The target is a Knr4/Smi1-like domain-containing protein from Mycobacteriaceae.

Target sequence: MDRGSFEQKFEELVSEGDPYGIRNTSGLDEANIAIVEDELQAGLPEDYKWFLARYWTGMFGSVDLYTLQSNDRSYIGKRQPEETLGKFVAFSDDGFGNAYCFPVENGRCVDRVVIVPLLPSEYTGETVSGGFLDFLSTHA

Starting minibinder sequence: MKKRAIKNAKILVEEFKRSGYKNIHEYNLLGVLERIVDKMNKRYPGAKLEVEDIPIDDEFKEMLKKDKEYLEKN

In silico complex, binder last:
């Protein structure tokens, strides 16, 4: 899903009185993003960075997104299972023992969403969406 | 609100199924459905969703049965 189509769909949902609690507050700049990517040892997807910088949110429909602000209890840097460096970056979870992750290839996240069981810690993932904005749109 | 809550509950169930039902004994599968209902009713006020409203297939129903039997035995 392109960003323009996502913005139109998101605006329609908000105008319907959507109770997401999403705030249109930028919480990011390029310097902070670089620090986070260094801590994760992975480049983040461009559409994910675009969304968080623009909309800064925990809740979006049926999912709760981690943040890139290091002082938040939902900071993405605090939410990575010990063995995920170089394989996955978790950006959310389902509250049932699974993480929603970006697969990592050559030091960069692929813009695709997989579900990864955290127990037992095998760290394998099945694709649930072809991209981050599509994933959000499905859960809106 | 109820339509959207049902749609999103179904999506959460389908994604949970793709996880391979790992560690169902800790979360028990009926408990997963109950927590989904609670989440949806908080996020879509007035939906009044119930577990019976979530569309589930025969595979999921069989997994619910197996999970219930395991928990009763253990």
């Amino acid at each position: 899903m392109d960003r323009g189509s996502f913005e139109q769909k998101f605006e329609e949902l908000v105008s319907e009185g959507d109770p997401y609690g999403i705030r249109n507050t930028s919480g990011l700049d390029e310097a902070n993003i670089a620090i986070v990517e260094d801590e994760l040892q992975a480049g983040l997807p461009e559409d994910y960075k675009w969304f968080l910088a623009r909309y800064w949110t925990g809740m979006f429909g049926s999912v709760d997104l981690y943040t890139l602000q290091s002082n938040d209890r939902s900071y993405i840097g605090k939410r990575q299972p010990e063995e995920t460096l170089g394989k996955f970056v978790a950006f959310s979870d389902d509250g049932f023992g699974n993480a929603y992750c970006f697969p990592v290839e050559n030091g960069r996240c692929v813009d695709r969403v997989v579900i990864v069981p955290l127990l037992p810690s095998e760290y394998t993932g099945e694709t649930v969406s072809g991209g981050f904005l599509d994933f959000l749109s499905t859960h809106a | 609100m109820k339509k959207r809550a049902i749609k999103n509950a179904k999506i959460l169930v389908e994604e949970f199924k793709r996880s391979g039902y790992k560690n169902i004994h800790e979360y028990n599968l009926l408990g997963v459905l109950e927590r989904i209902v609670d989440k949806m009713n908080k996020r879509y006020p007035g939906a009044k969703l119930e577990v019976e409203d979530i569309p589930i297939d025969d595979e999921f129903k069989e997994m619910l049965k197996k999970d219930k039997e395991y928990l009763e035995k253990n």

All structures and outcomes here were predicted rather than measured, and real binding may differ.

The first step put tyrosine in place of the binder's Asn8 and Asn23. Asn8, in the first helix, lay against target Ser62 and hydrogen-bonded to the backbone of His139 and Ala140; Asn23, in a loop, touched target Leu119. The pair was computed to be strongly unfavorable against the starting design, which remained the parent. No reliable binding arrangement emerged, perhaps because a large ring could not reproduce Asn8's bonds.

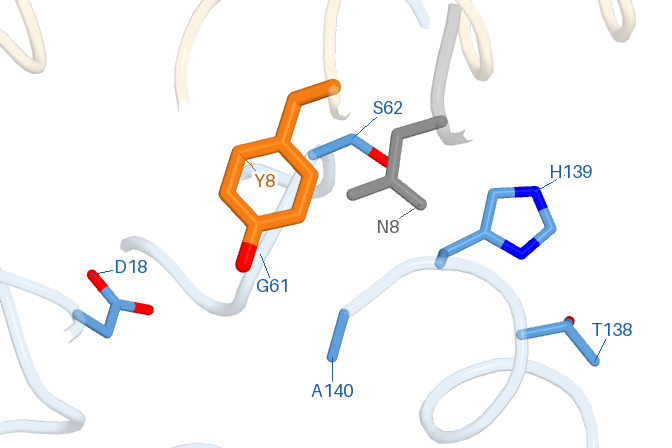
Tyrosine in place of Asn8 near Ser62, His139 and Ala140, with the old side chain gray, the new one orange and target residues blue. The close-ups each come from a single predicted structure, whose polar contacts are dashed; the discussion ignores those that don't recur across predictions.

Next came leucine in place of Glu15, aspartate in place of Ser19 and arginine in place of Asn23. Glu15, in the first helix, hydrogen-bonded to target Tyr100 and His139 and touched Val128, while Ser19 met Ile115 and Asn23 met Leu119. Together they were computed to be highly unfavorable, leaving the binder's position uncertain. Leucine cannot make glutamate's hydrogen bonds, and both new charges replaced neighbors of hydrophobic side chains.

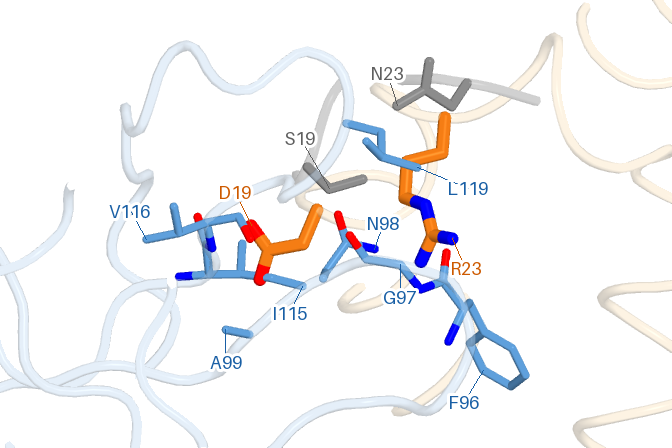
Arginine in place of Asn23 and aspartate in place of Ser19, overlaid on the parent's pose near target Ile115 and Leu119.

The third step placed tryptophan in place of Phe16 and Tyr44, and tyrosine in place of Ile24. Phe16 rested on target Phe96; of the two loop residues, Ile24 had no lasting contact and Tyr44 only grazed Gly61, Ser62, His139 and Ala140. This combination was computed to be favorable and became the parent. Trp44 settled against target Gly61 and Ser62, and Tyr24 covered Phe96 and Gly97, making a backbone-to-backbone hydrogen bond with Phe96. Trp16 merely brushed Asn98 and Ile115. The new loop contacts probably helped, though no substitution was tested alone.

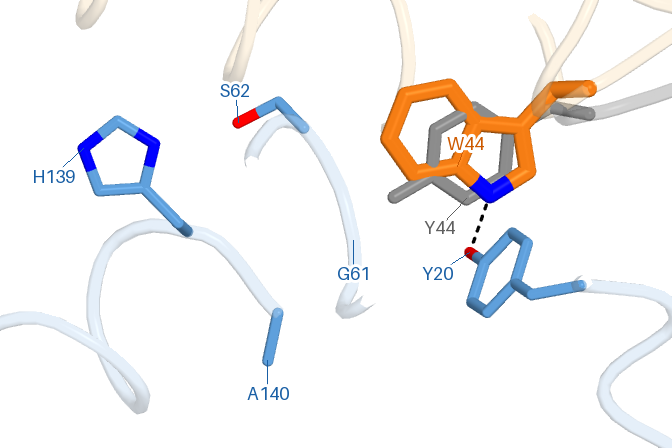
Tryptophan in place of Tyr44, with target Gly61, Ser62, His139 and Ala140.

Leucine in place of Ile11 and alanine in place of Leu12 followed. Both first-helix residues touched target His139, and Ile11 also reached Thr138. The result was computed to be unfavorable. Leu11 retained only His139, and Ala12 just skimmed Phe96, so thinner coverage of the target's C-terminal end may have been the cost.

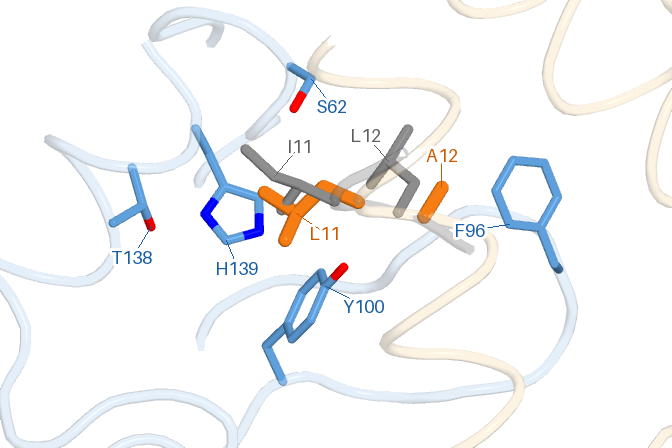
Leucine in place of Ile11 and alanine in place of Leu12, near target Phe96, Thr138 and His139.

The second helix then received tryptophan in place of Arg35 and tyrosine in place of Arg43. Arg35 bonded to the backbone of target Gly95. Arg43 touched Met59, bonded to the backbone of Gly61 and Val63, and formed a salt bridge with Asp64. This step was computed to be strongly unfavorable. Trp35 lay against Gly95 and Phe96, and Tyr43 against Met59 and Gly61, but the polar interactions vanished, along with binder Lys39's bridge to Asp64. Ring contacts apparently could not compensate.

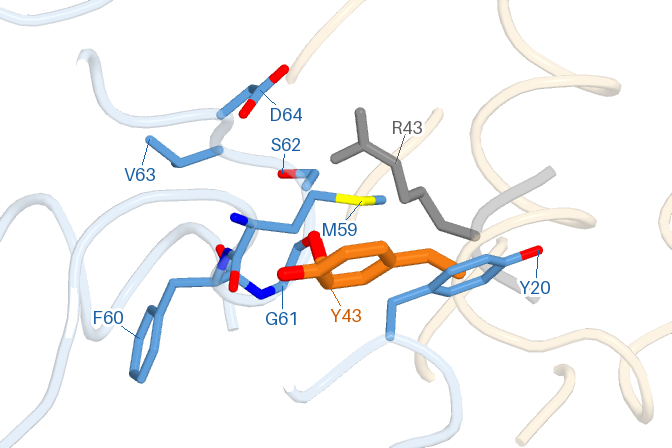
Tyrosine in place of Arg43, with target Met59, Gly61, Val63 and Asp64.

The sixth step combined histidine in place of Asn8, isoleucine in place of Tyr24 and tyrosine in place of Trp44. In the parent, Asn8 bonded to target Ser62 and Ala140, Tyr24 held Phe96 and Gly97, and Trp44 covered Gly61 and Ser62. The set was computed to be unfavorable. His8 bonded to the backbone of His139 and Ala140, but Ile24 traded Phe96 for Leu119 and Tyr44 scarcely reached Gly61. Undoing the loop gains could explain the decline.

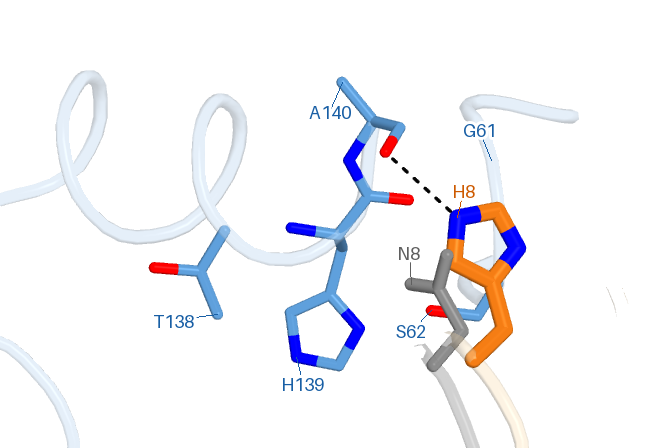
Histidine in place of Asn8, among target Gly61, Ser62, His139 and Ala140.

Arginine in place of Lys7 was paired with methionine in place of Ile36. Lys7 bonded to the backbone of target Thr138 and Ala140, and Ile36 leaned on Phe96. The effect was computed to be neutral, and the parent stayed. Both replacements kept those contacts, as similar chemistry would suggest, although Arg7 came close to the like charge of target Lys9.

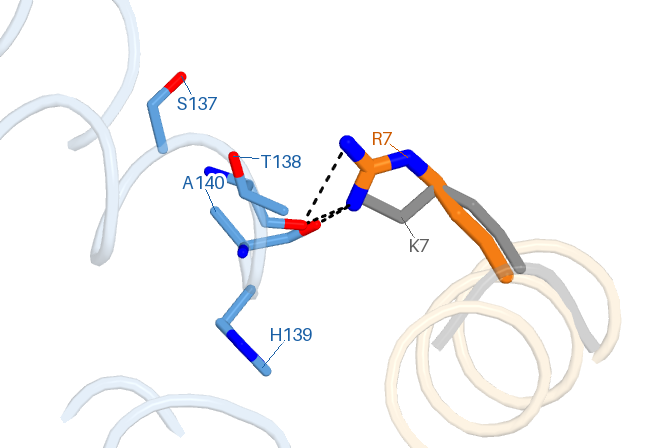
Arginine in place of Lys7, beside target Ser137 through Ala140.

The eighth step used phenylalanine in place of Asn8, the partner of target Ser62 and Ala140, and methionine in place of Asn23, which lightly touched Phe96 and Leu119. It was computed to be very unfavorable. Phe8 met only His139, Met23 remained peripheral, and binder Lys7 lost its backbone bonds. A nonpolar residue at position 8 seemed to disturb its neighbor's hydrogen bonding as well.

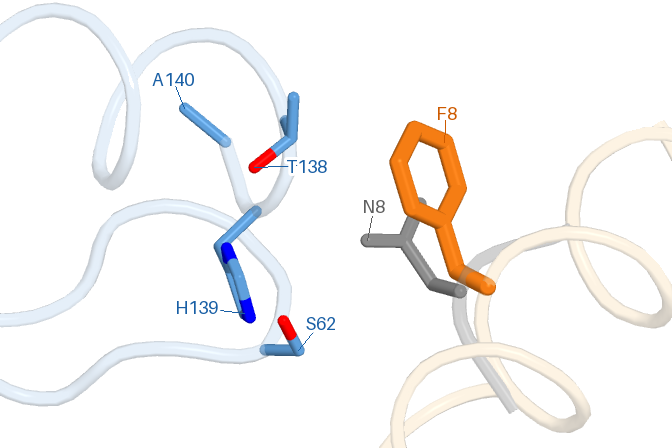
Phenylalanine in place of Asn8, with target Ser62, His139 and Ala140.

Glutamine in place of Glu15 and lysine in place of Arg43 altered the residues bonded to target Tyr100 and His139 and to Gly61, Val63 and Asp64, respectively. Although chemically conservative, the pair was computed to be strongly unfavorable, and the model could not place the binder reliably. Glutamine lacks glutamate's charge and lysine lacks arginine's broad hydrogen-bonding group; either could have mattered.

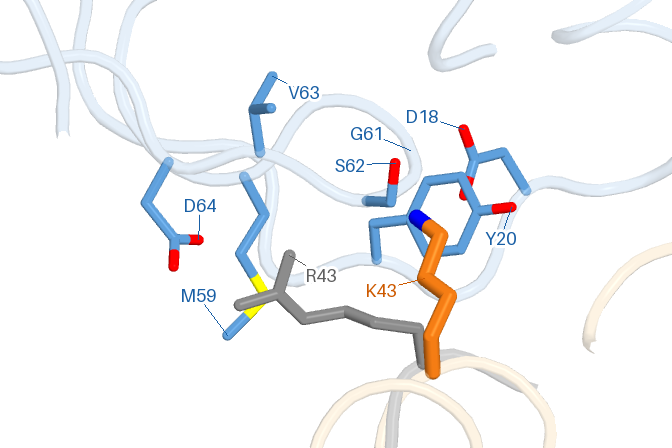
Lysine in place of Arg43, overlaid on the parent's pose near target Gly61, Val63 and Asp64.

The tenth step introduced methionine in place of Asn8, phenylalanine in place of Arg35 and arginine in place of Pro55. Asn8 bonded to target Ser62 and Ala140, Arg35 bonded to Gly95, and Pro55, in a loop, made no persistent contact. The trio was computed to be highly unfavorable. The binder shifted, with Met8 against His139, Phe35 against Gly95 and Phe96, and Arg55 still unengaged. Lys7 again lost its bonds, suggesting that it depended on a polar neighbor at position 8.

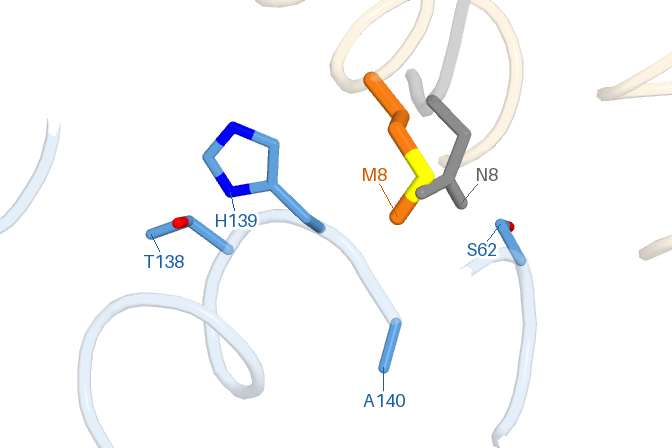
Methionine in place of Asn8, near target Ser62, His139 and Ala140.

Valine in place of Glu15 and Arg18 came with arginine in place of Trp44. Glu15 bonded to target Tyr100 and His139, Arg18 bonded to the Thr127 backbone and touched Val128, and Trp44 covered Gly61 and Ser62. This was computed to be strongly unfavorable, with no dependable docking. Removing polar contacts and the ring at once may have left too little to orient the binder.

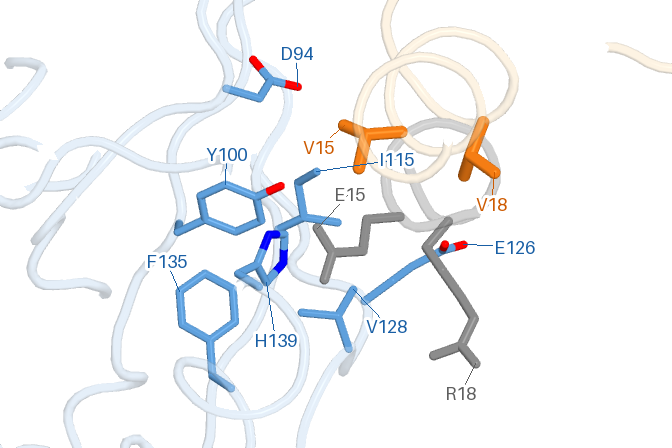
Valine in place of Glu15 and Arg18, with target Tyr100, Val128 and His139.

The twelfth step put leucine in place of Asn8 and arginine in place of Glu15, whose side chains bonded to target Ser62 and Ala140 and to Tyr100 and His139, respectively. Their replacement was computed to be very unfavorable, and the complex was poorly defined. Leucine offers no side-chain hydrogen bonds, and arginine puts a donor where glutamate supplied an acceptor.

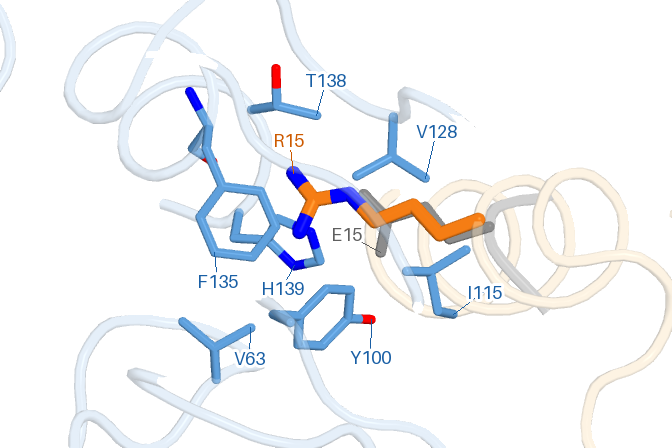
Arginine in place of Glu15, overlaid on the parent's pose near target Tyr100 and His139.

Serine in place of Ile11 was then tried with methionine in place of Arg35. Ile11 lay against target Thr138 and His139, and Arg35 bonded to Gly95. The pair was computed to be favorable and was carried forward as the parent. Ser11 bonded to the Thr138 backbone and Met35 rested on Phe96, while binder Arg4 and Lys7 gained backbone bonds to Ala140 and Ser137. A small hydroxyl plausibly suited the exposed backbone, and a flexible nonpolar chain the aromatic ring, but their contributions were not separated.

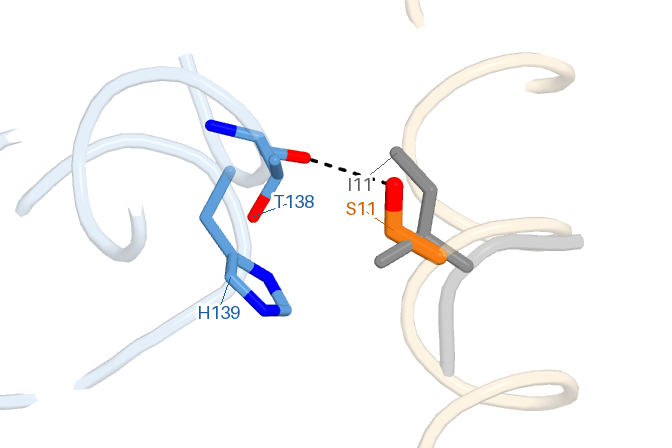
Serine in place of Ile11, beside target Thr138 and His139.

The fourteenth step joined glutamine in place of Glu15, isoleucine in place of Tyr24 and valine in place of Lys39. Glu15 bonded to target Tyr100 and His139, Tyr24 held Phe96 and Gly97, and Lys39 bonded to the Ser62 backbone and paired with Asp64. The outcome was computed to be strongly unfavorable. The binder moved, and Gln15 bonded to Tyr100 and Ser62 but no longer to His139. Ile24 and Val39 made no stable contact, so several anchors probably failed together.

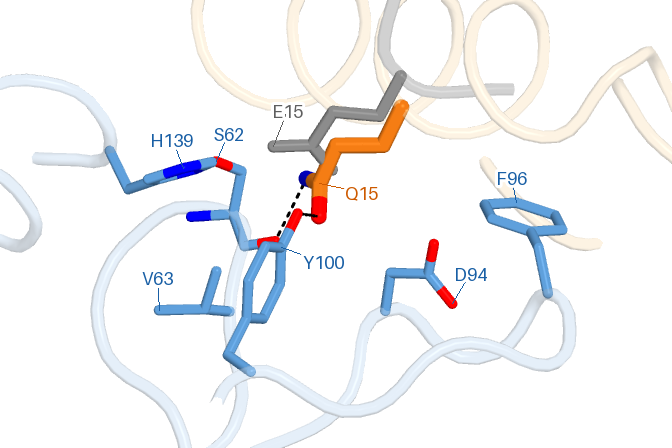
Glutamine in place of Glu15 near target Ser62, Tyr100 and His139, with the parent overlaid on the new pose.

Serine in place of Trp16 and glutamine in place of Met35 changed residues that both now touched target Phe96. The step was computed to be unfavorable. Gln35 still reached Phe96, but Ser16 only brushed Asp94, Asn98 and Ile115. Less hydrophobic cover for the ring was a likely cause.

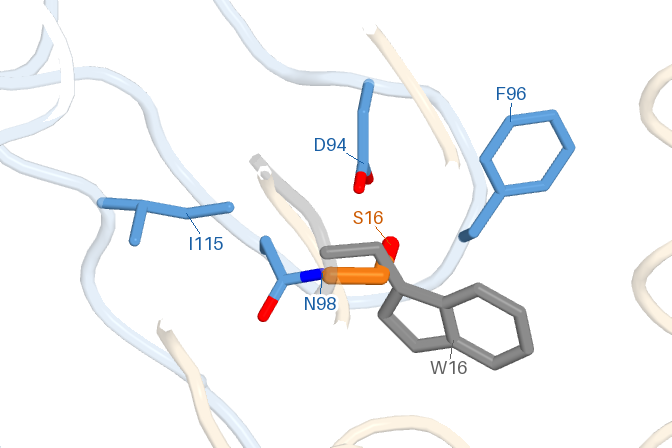
Serine in place of Trp16, with target Asp94, Phe96, Asn98 and Ile115.

Isoleucine in place of Asn8 accompanied asparagine in place of Lys22. Asn8 engaged target Ser62, His139 and Ala140, while Lys22, in the loop, touched Pro117 and bonded through its backbone to Asn98. These were computed to be highly unfavorable and gave no trustworthy placement. That fit the other nonpolar replacements of Asn8, though shortening Lys22 may have contributed.

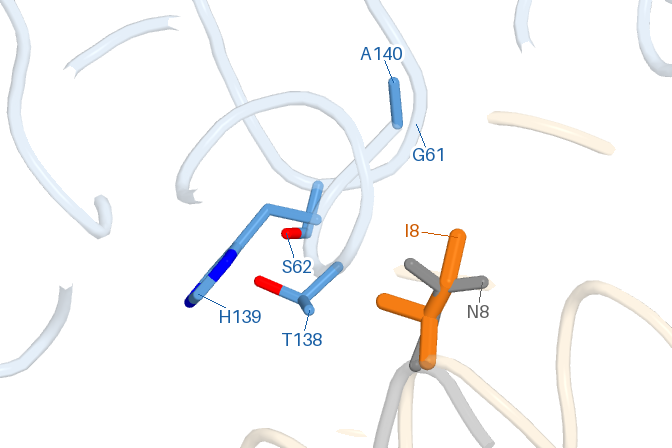
Isoleucine in place of Asn8, near target Ser62, His139 and Ala140.

Another step put alanine in place of Glu15, bonded to target Tyr100 and His139, and valine in place of Arg18, bonded to the Thr127 backbone. It was computed to be unfavorable. Ala15 touched Tyr100, and Val18 met Ile115, Glu126 and Val128, but both positions lost their hydrogen bonds. The penalty was milder than in other steps replacing Glu15, possibly because alanine was easier to accommodate.

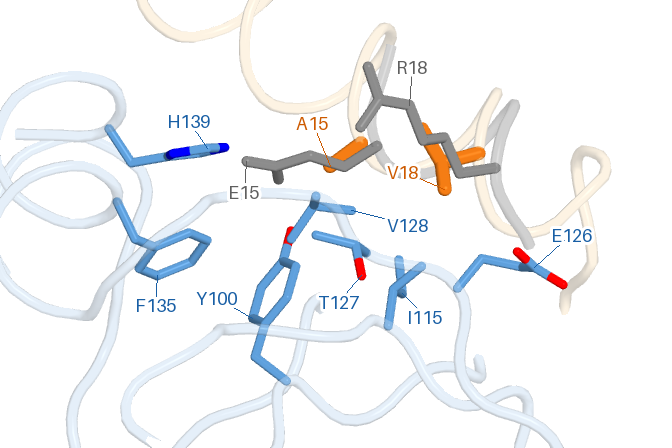
Alanine in place of Glu15 and valine in place of Arg18, with target Tyr100, Thr127, Val128 and His139.

The best design came from the thirteenth step and carried Ser11, Trp16, Tyr24, Met35 and Trp44. It was computed to be favorable relative to the start, with a confidently predicted interface.

Final sequence: MKKRAIKNAKSLVEEWKRSGYKNYHEYNLLGVLEMIVDKMNKRWPGAKLEVEDIPIDDEFKEMLKKDKEYLEKN

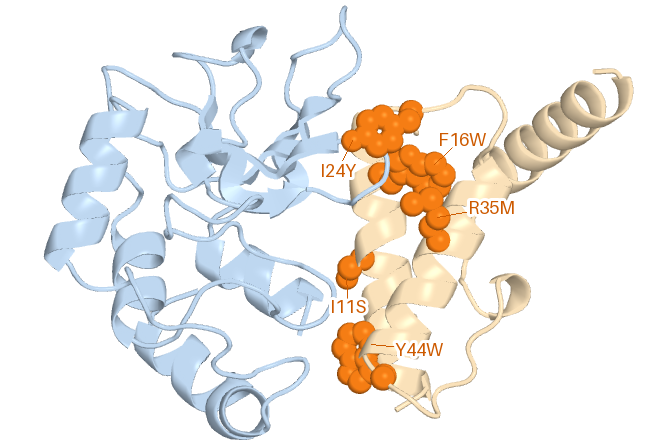
The final complex, with the target pale blue, the binder pale orange and side chains that differ from the start as orange spheres.

Since substitutions always came in groups, the preferences at individual positions are inferences. The predictions favor polar binder side chains along the target's C-terminal backbone, from Ser137 to Ala140: Lys7 (or arginine), Asn8 and Ser11. They favor Glu15 facing target Tyr100 and His139, and the positively charged Lys39 and Arg43 at the loop from Gly61 to Asp64, with Trp44 alongside. Around target Phe96 they favor hydrophobic cover from binder Trp16, Tyr24, Val32, Met35 and isoleucine or methionine at 36. They argue against nonpolar or bulky residues at position 8, aromatic rings at 35, and replacing Glu15 or Arg43, even with close chemical relatives.